Q: The target is an excinuclease ATPase subunit from Pseudomonadota.

Target sequence: MKFLTLLLSATLFLVAPEAYSRDTAHNFSIQDALQSSDFKEKLDPSIRLYFGKQGHSKVKHSYGNVSTNKKTNAFNKKDEEACRWVLLSALISLQQRAKKDGGNAVINITSNYKKKKMSSTSEYECHAGNILAGVALTGDIVILAK

Starting antibody Fv, numbered sequentially along each chain: VH: QVQLQESGPGLVKPSETLSLTCTVSGFITDDYAYHWVRQAPGKGLEWLGVIDSQGTTSYNTPFTSRLTISVDTSKNQFSLKLSSVTAADTAVYYCARTDLDDDTHWGQGTLVTVSS VL: EIVLTQSPDFQSVTPKEKVTITCRASQSVSTDLHWYQQKPDQSPKLLIKHASTLVSGIPSRFSGSGSGTDFTLTINSLEAEDAATYYCQQDKGLPLTFGQGTKLEIK

Co-folded model of the target and the binder:
């Protein structure tokens, strides 16, 4: 009769799944946002907008670089929905500044959250926590040739 | 080192309106959302609602008929009014604010007792 | 409404021991789960945000882990000043909700 008492001598190292902080930074499509009915309705078509290295005609005059920081509530909204509203607000702010200065375009539009630049021709950076969403942009107010 | 400070009457009679104000030392801005939370004696925390700097609110469902949260950016204040109070509304009331990175800072709290 | 259930409700612990407190959500909150410390007659103090991110100024003996529905707050080498009630809180959805609390006493 053999009753062997099993001593558990092996330490089982269970590697738990790594817990990740929620990344509040998102990159969303500029084209999808610009094609929405709200952007088409509310943006001023007389002030052209160019993100990053998007091509444009020659610059005749520059009024310099400007920035805008816009936030909105994110209560029970999807991240992209909140981000689109705040992108629209930021773009309207840039257009209003261009109109005030006498420019006809804003070029080199670049994401600038906490002064960390992200330049893209296709995406914008939005930061969405659970309660707030925000977009920070810079751009150059210019007069472009036809 | 922002500070939030609740103020208002510590005693409210049943059926009357509880009214509190939170003063924010660092201005009310669109960088934050602003909350009211309460804690009945010996009990847990209960979220009442939130307001942004533009006055947009969301309320916890049991309070939608009795609760009003408002903001006055010129005074750096946001306020709570809770109508038709009963003894069940006796609690410490906290104001708080949350930023884009989900950091939340709380006031010291103020006890409101609902009693005849 | 997302219900958060903590375990244990109460724990009495000797200084320098390791303490583990759990929080279970009634549905997934991803990593939108935060931990607070509340000492008697004080306001809640945020310790951990997003399940595992230590808030600036909080001692490194505090840590958090988990995602989805199961979360853990760990206090490594407990100190006398850690006697408090600990709450988990979610902001994945409105209304914001808190766990019922875990009261921690030091022997």
């Amino acid at each position: 009769m053999k009753f062997l008492t099993l001593l558990l001598s092996a330490t089982l190292f269970l590697v738990a799944p790594e817990a990740y902080s929620r990344d509040t930074a998102h990159n969303f499509s500029i084209q999808d946002a610009l094609q929405s009915s709200d952007f088409k309705e509310k943006l001023d078509p007389s002030i052209r907008l160019y993100f990053g290295k998007q091509g444009h005609s020659k610059v005749k005059h520059s009024y310099g670089n400007v920035s805008t920081n816009k936030k909105t509530n994110a209560f029970n909204k999807k991240d992209e929905e909140a981000c689109r509203w705040v992108l629209l607000s930021a773009l309207i702010s840039l257009q209003q500044r261009a109109k005030k200065d006498g420019g006809n375009a804003v070029i080199n539009i670049t994401s600038n959250y906490k002064k960390k630049k992200m330049s893209s021709t296709s995406e914008y950076e939005c930061h969405a926590g659970n309660i707030l969403a925000g977009v920070a942009l810079t751009g150059d107010i210019v007069i472009l040739a036809k | 080192q922002v500070q939030l400070q609740e103020s208002g009457p510590g005693l409210v009679k049943p059926s009357e309106t509880l009214s509190l104000t939170c003063t924010v030392s660092g201005f009310i801005t669109d960088d934050y959302a602003y909350h009211w939370v309460r804690q009945a004696p010996g009990k847990g925390l209960e979220w009442l609602g939130v307001i942004d700097s533009q006055g947009t609110t969301s309320y916890n469902t049991p309070f939608t008929s009795r609760l009003t949260i408002s903001v006055d950016t010129s005074k750096n204040q946001f306020s709570l009014k809770l109508s038709s109070v009963t003894a069940a509304d006796t609690a410490v009331y906290y104001c708080a604010r949350t930023d884009l990175d989900d950091d939340t800072h709380w006031g010291q709290g103020t006890l409101v007792t609902v009693s005849s | 409404e997302i219900v958060l259930t903590q375990s244990p409700d109460f724990q009495s612990v000797t200084p320098k021991e390791k303490v583990t407190i759990t929080c279970r959500a009634s549905q997934s909150v991803s990593t939108d789960l935060h931990w607070y410390q509340q000492k008697p007659d004080q306001s809640p103090k945020l310790l951990i945000k997003h399940a595992s991110t230590l808030v600036s100024g909080i001692p490194s003996r505090f840590s958090g882990s988990g995602s989805g529905t199961d979360f853990t707050l760990t206090i490594n080498s407990l100190e006398a000043e850690d006697a408090a009630t600990y709450y988990c809180q979610q902001d994945k959805g409105l209304p914001l909700t808190f766990g019922q609390g875990t009261k921690l006493e030091i022997k």

A: All structures and binding outcomes here are predictions, not measurements.

Q: Light Leu94, in CDR-L3, rests against target Phe75. Is the Leu94Phe variant a better binder, a worse one, or equivalent?

A: A far better predicted binder, and it becomes the working design. Phe94 touches target Phe75 and Asn76. Heavy Ala33 and Asp52 also gain contact with Phe75, and heavy Ser58 hydrogen-bonds to Asn76, although heavy Asp30 and Asp102 lose contacts. The larger ring probably helps enclose the target's phenylalanine.

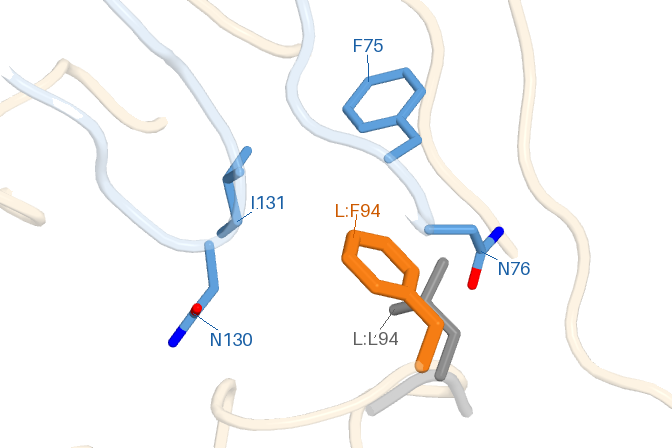
Light Leu94Phe near target Phe75 and Asn76, with the old side chain gray, the new one orange and target residues blue. Only one of the repeated predictions is pictured each time, with dashes for its possible hydrogen bonds; the text counts only contacts that most of the models share.

Q: In CDR-H1, heavy Asp31 forms a salt bridge with target Lys71, and heavy Tyr32 grazes target Leu132. Do Asp31Leu and Tyr32Phe together impair binding?

A: Yes, predicted binding is severely impaired, and no reliable pose emerges. Losing the charge opposite Lys71 is a plausible cause, though the missing tyrosine hydroxyl could also matter.

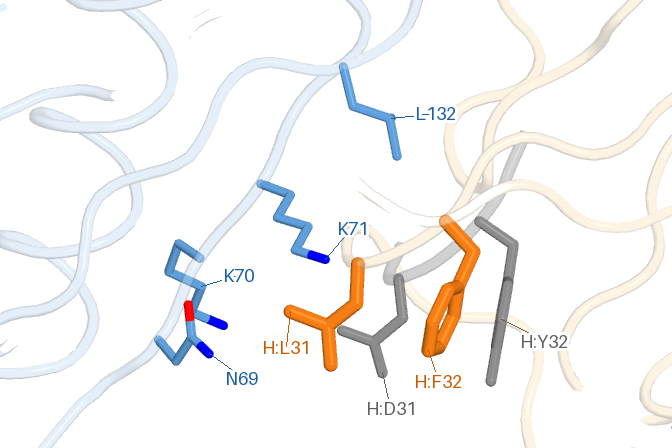
Heavy Asp31Leu and Tyr32Phe, with target Lys71 and Leu132.

Q: Heavy Ala33, in CDR-H1, sits against target Phe75 and Leu132. Does the antibody bind better with Ala33Trp?

A: No, it is predicted to bind far worse, and it cannot be placed with confidence. Tryptophan is probably too bulky for the space alanine occupies.

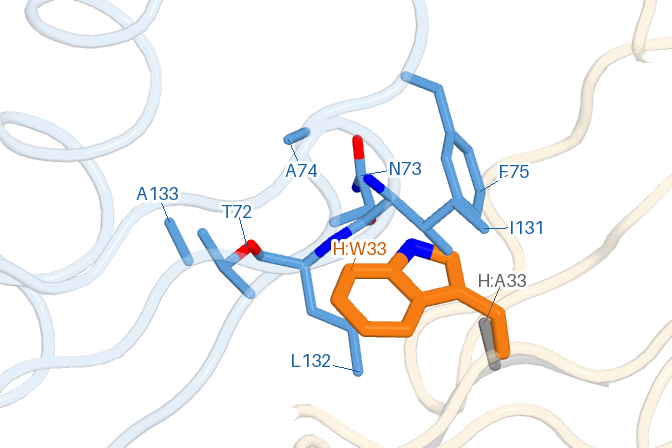
Heavy Ala33Trp laid onto the earlier design's pose, with target Asn73, Phe75 and Leu132.

Q: Light Lys92, in CDR-L3, only brushes target Asn130. What is the consequence of Lys92Glu?

A: Decline, according to the prediction. Glu92 still brushes Asn130, but the pose shifts. The charge reversal may be responsible, though the direct contacts do not explain how.

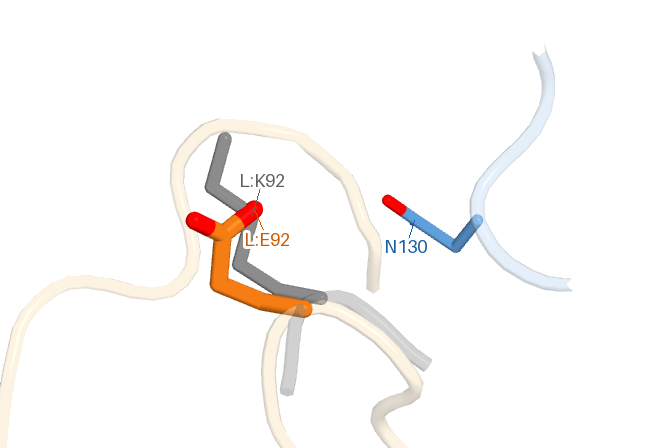
Light Lys92Glu beside target Asn130.

Q: Heavy Asp31 pairs with target Lys71, while light Ser28, in CDR-L1, has no consistent target partner. How does heavy Asp31Ile with light Ser28Val rate?

A: As a far worse predicted binder, with no dependable pose. Again a hydrophobic residue replaces the lysine's acidic partner, which is the likelier cause, but the two mutations are not separated.

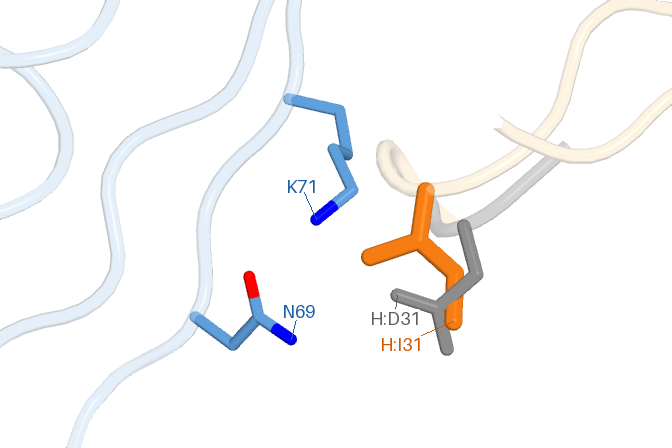
Heavy Asp31Ile, with target Asn69 and Lys71.

Q: Heavy Asp101, in CDR-H3, makes a salt bridge with target Lys114, and light Leu96, in CDR-L3, just reaches target Ile131. Does combining Asp101Tyr and Leu96Phe impair binding?

A: Yes, modelled binding is impaired. Tyr101 hydrogen-bonds to target Tyr113 and lies against it and Lys114, while Phe96 packs against Ile131. However, the salt bridge disappears, as does the bond from heavy Ser58 to target Asn76. The extra packing apparently cannot repay those polar losses.

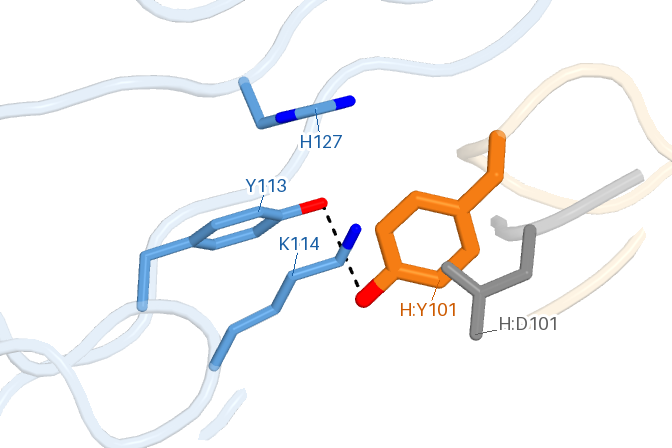
Heavy Asp101Tyr, with target Tyr113, Lys114 and His127.

Q: Heavy Thr56, in CDR-H2, leans on target Asn73. Is binding better with Thr56Asp?

A: No, it is expected to be worse. Asp56 forms a salt bridge with target Lys77, and heavy Asp30 forms one with target Lys70. But the pose shifts: heavy Asp52 loses its hydrogen bond to Asn73, and heavy Ala33 leaves target Phe75. The new charge pairs seem to come at the expense of the central fit.

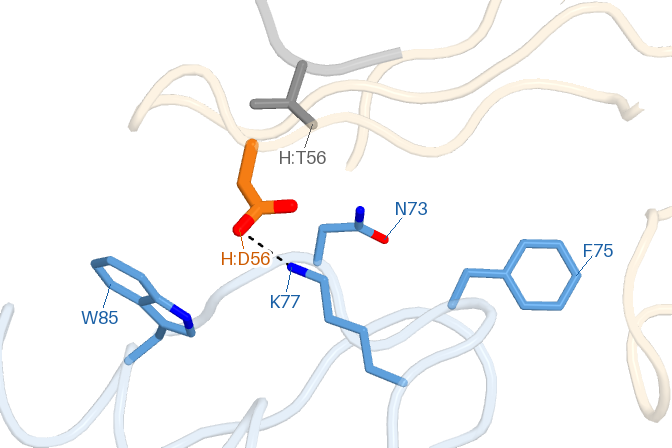
Heavy Thr56Asp, with target Asn73, Phe75 and Lys77.

Q: What verdict describes heavy Thr56Leu, at that same contact with target Asn73?

A: Decline, in computed binding. Leu56 scarcely reaches Asn73, and light Asp32 loses contact with target Arg22. Taken with the aspartate result, this suggests that compact, neutral threonine suits the spot.

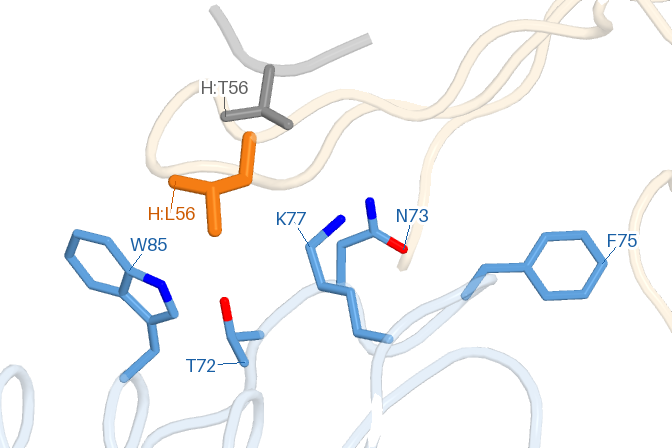
Heavy Thr56Leu, with target Asn73, Lys77 and Trp85.

Q: Heavy Asp52, in CDR-H2, hydrogen-bonds to target Asn73 and touches target Phe75. Is Asp52Tyr better, worse or equivalent?

A: Far worse in the prediction, which yields no trustworthy pose. The large ring probably disrupts the Asn73 bond and crowds Phe75.

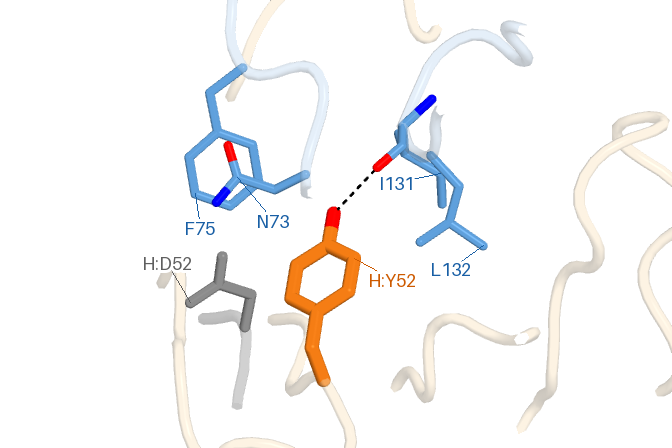
Heavy Asp52Tyr, with target Asn73 and Phe75.

Q: Heavy Asp101 pairs with target Lys114, and light Gly93, in CDR-L3, makes no stable target contact. Do Asp101Glu and Gly93Ser together impair binding?

A: No, they improve predicted binding, and both join the working design. Glu101 keeps the salt bridge, packs against Lys114 and adds a hydrogen bond to target Tyr113. Longer reach with the same charge is a likely explanation. Ser93 has no regular target partner, but it could help indirectly.

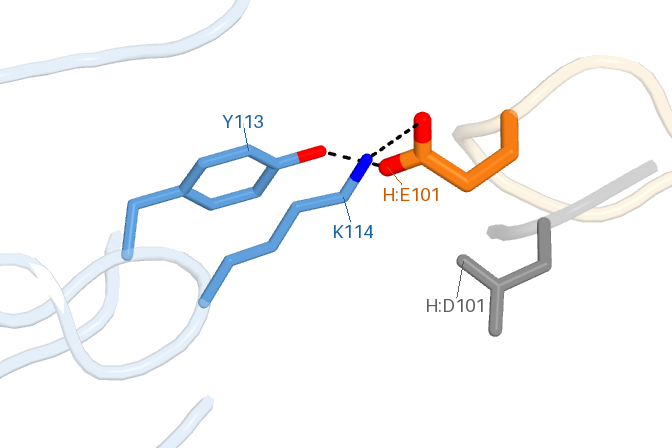
Heavy Asp101Glu, with target Tyr113 and Lys114.

Q: Heavy Ala33 contacts target Phe75 and Leu132, and heavy Thr57, in CDR-H2, skims Phe75. Is binding better when Ala33Trp comes with Thr57Phe?

A: No, it is modelled as far worse, without a convincing pose. Ala33Trp does the same alone, so its bulk is probably explanation enough.

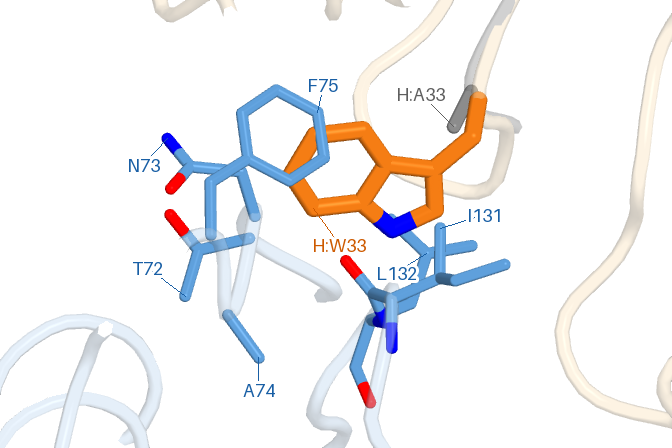
Heavy Ala33Trp from this variant, overlaid on the earlier design's pose with target Phe75 and Leu132.

Q: Heavy Asp31Asn keeps roughly the shape of the residue that salt-bridges target Lys71. What is the consequence?

A: Decline, and the predicted drop is large. Asn31 still touches Lys71 and hydrogen-bonds to it, but the salt bridge is gone, and heavy Leu100 loses contact with that lysine. So conservative a swap points to the negative charge itself as important.

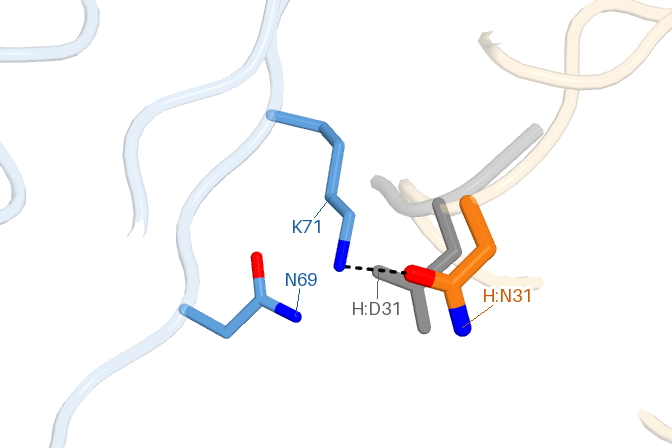
Heavy Asp31Asn, with target Asn69 and Lys71.

Q: Light Thr31, in CDR-L1, makes glancing contact with target Ser21 and Arg22. How does Thr31Gln compare?

A: About equivalent in predicted binding, so the working design keeps threonine. Gln31 holds no lasting target contact, suggesting that this peripheral touch contributes little.

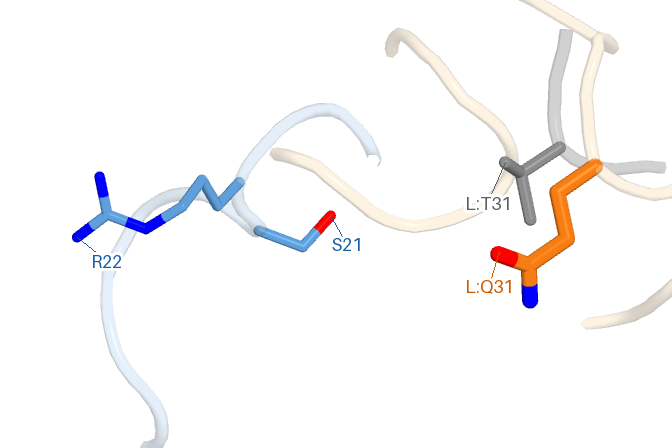
Light Thr31Gln, with target Ser21 and Arg22.

Q: Heavy Tyr32 only grazes target Leu132. Does Tyr32Met impair binding?

A: Yes, computed binding is greatly impaired. Met32 grazes Leu132 too, but heavy Asp31 loses its salt bridge to target Lys71, heavy Thr56 leaves target Asn73, and heavy Leu100 leaves target Tyr113. The tyrosine may brace the loops that make those contacts.

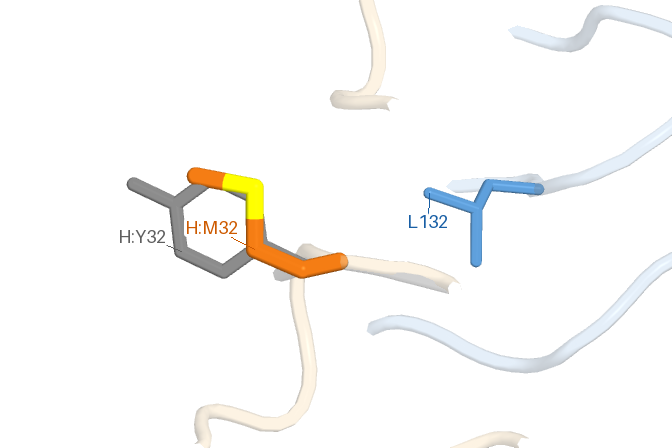
Heavy Tyr32Met beside target Leu132.

Q: Returning to heavy Ala33, against target Phe75 and Leu132, does Ala33Ile bind better?

A: No, far worse by prediction. The antibody adopts a different pose, with Ile33 against target Asn73 and Phe75 and no longer on Leu132. Even a side chain well short of tryptophan's size appears too big for the original arrangement.

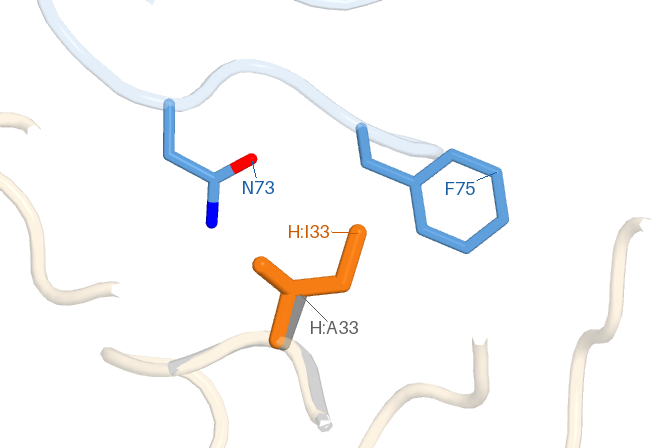
Heavy Ala33Ile near target Asn73 and Phe75, with the old binder laid onto the new pose.

Q: Heavy Ser53, in CDR-H2, has no persistent contact with the target. Which word sums up Ser53His?

A: Improvement, in predicted binding, and the working design takes it on. His53 has no persistent contact either, but heavy Asp30 now rests on target Lys71 and hydrogen-bonds to its backbone. Histidine may help position neighbouring CDR-H1, though its own contacts leave the gain unexplained.

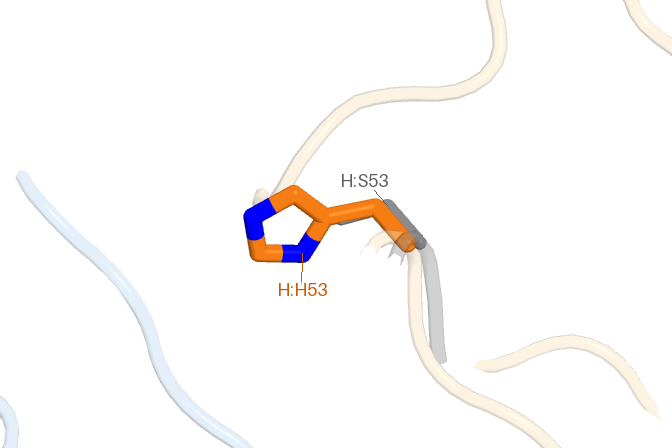
Heavy Ser53His, with no target residue near enough to draw.

Q: Heavy Asp52 bonds to target Asn73 and touches target Phe75, while light Leu96 brushes target Ile131. Is Asp52Ser with Leu96Phe better, worse or equivalent?

A: A far worse predicted binder. Ser52 keeps the Phe75 contact but loses Asn73, and Phe96 packs against Ile131. Heavy Thr56 gains contact with Phe75 as heavy Ser58 loses it. The missing Asn73 bond is a likely cause, although Leu96Phe, which never appears alone, may share the blame.

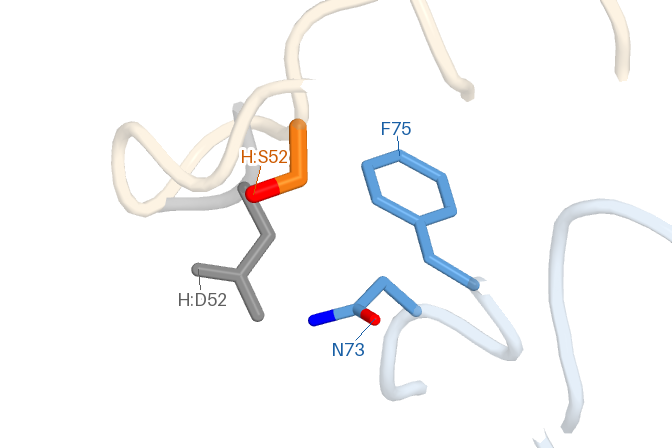
Heavy Asp52Ser, with target Asn73 and Phe75.

Q: Which design comes out best overall?

A: The one carrying light Leu94Phe and Gly93Ser with heavy Asp101Glu and Ser53His. It is predicted to bind far better than the start, with a confidently modelled interface.

Its sequence: VH: QVQLQESGPGLVKPSETLSLTCTVSGFITDDYAYHWVRQAPGKGLEWLGVIDHQGTTSYNTPFTSRLTISVDTSKNQFSLKLSSVTAADTAVYYCARTDLEDDTHWGQGTLVTVSS VL: EIVLTQSPDFQSVTPKEKVTITCRASQSVSTDLHWYQQKPDQSPKLLIKHASTLVSGIPSRFSGSGSGTDFTLTINSLEAEDAATYYCQQDKSFPLTFGQGTKLEIK

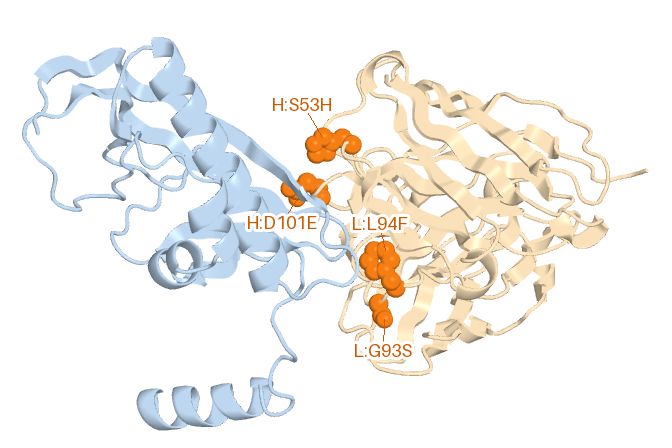
The whole final complex, with the target pale blue, the binder pale orange and side chains that differ from the start as orange spheres.

Q: What does this target want from a binder?

A: The predictions favor a close fit around target Phe75, with an aromatic ring at light 94 and a small residue at heavy 33. Nearby, they favor heavy Asp52 and Thr56 against target Asn73, with heavy Ser58 bonding to target Asn76.

They also favor acids opposite the target's lysines: aspartate at heavy 31 for Lys71, and probably glutamate at heavy 101 for Lys114, since it also reaches Tyr113. Heavy Leu100 supplies hydrophobic packing around target Leu132, and light Asp32 and Asp91 hydrogen-bond to target Asn130, though no variant changes these positions. Heavy Tyr32 and His53 seem to help indirectly.

The predictions argue against bulk at heavy 33 or 52, removing the charge at heavy 31, and adding packing or salt bridges at the cost of the existing polar contacts.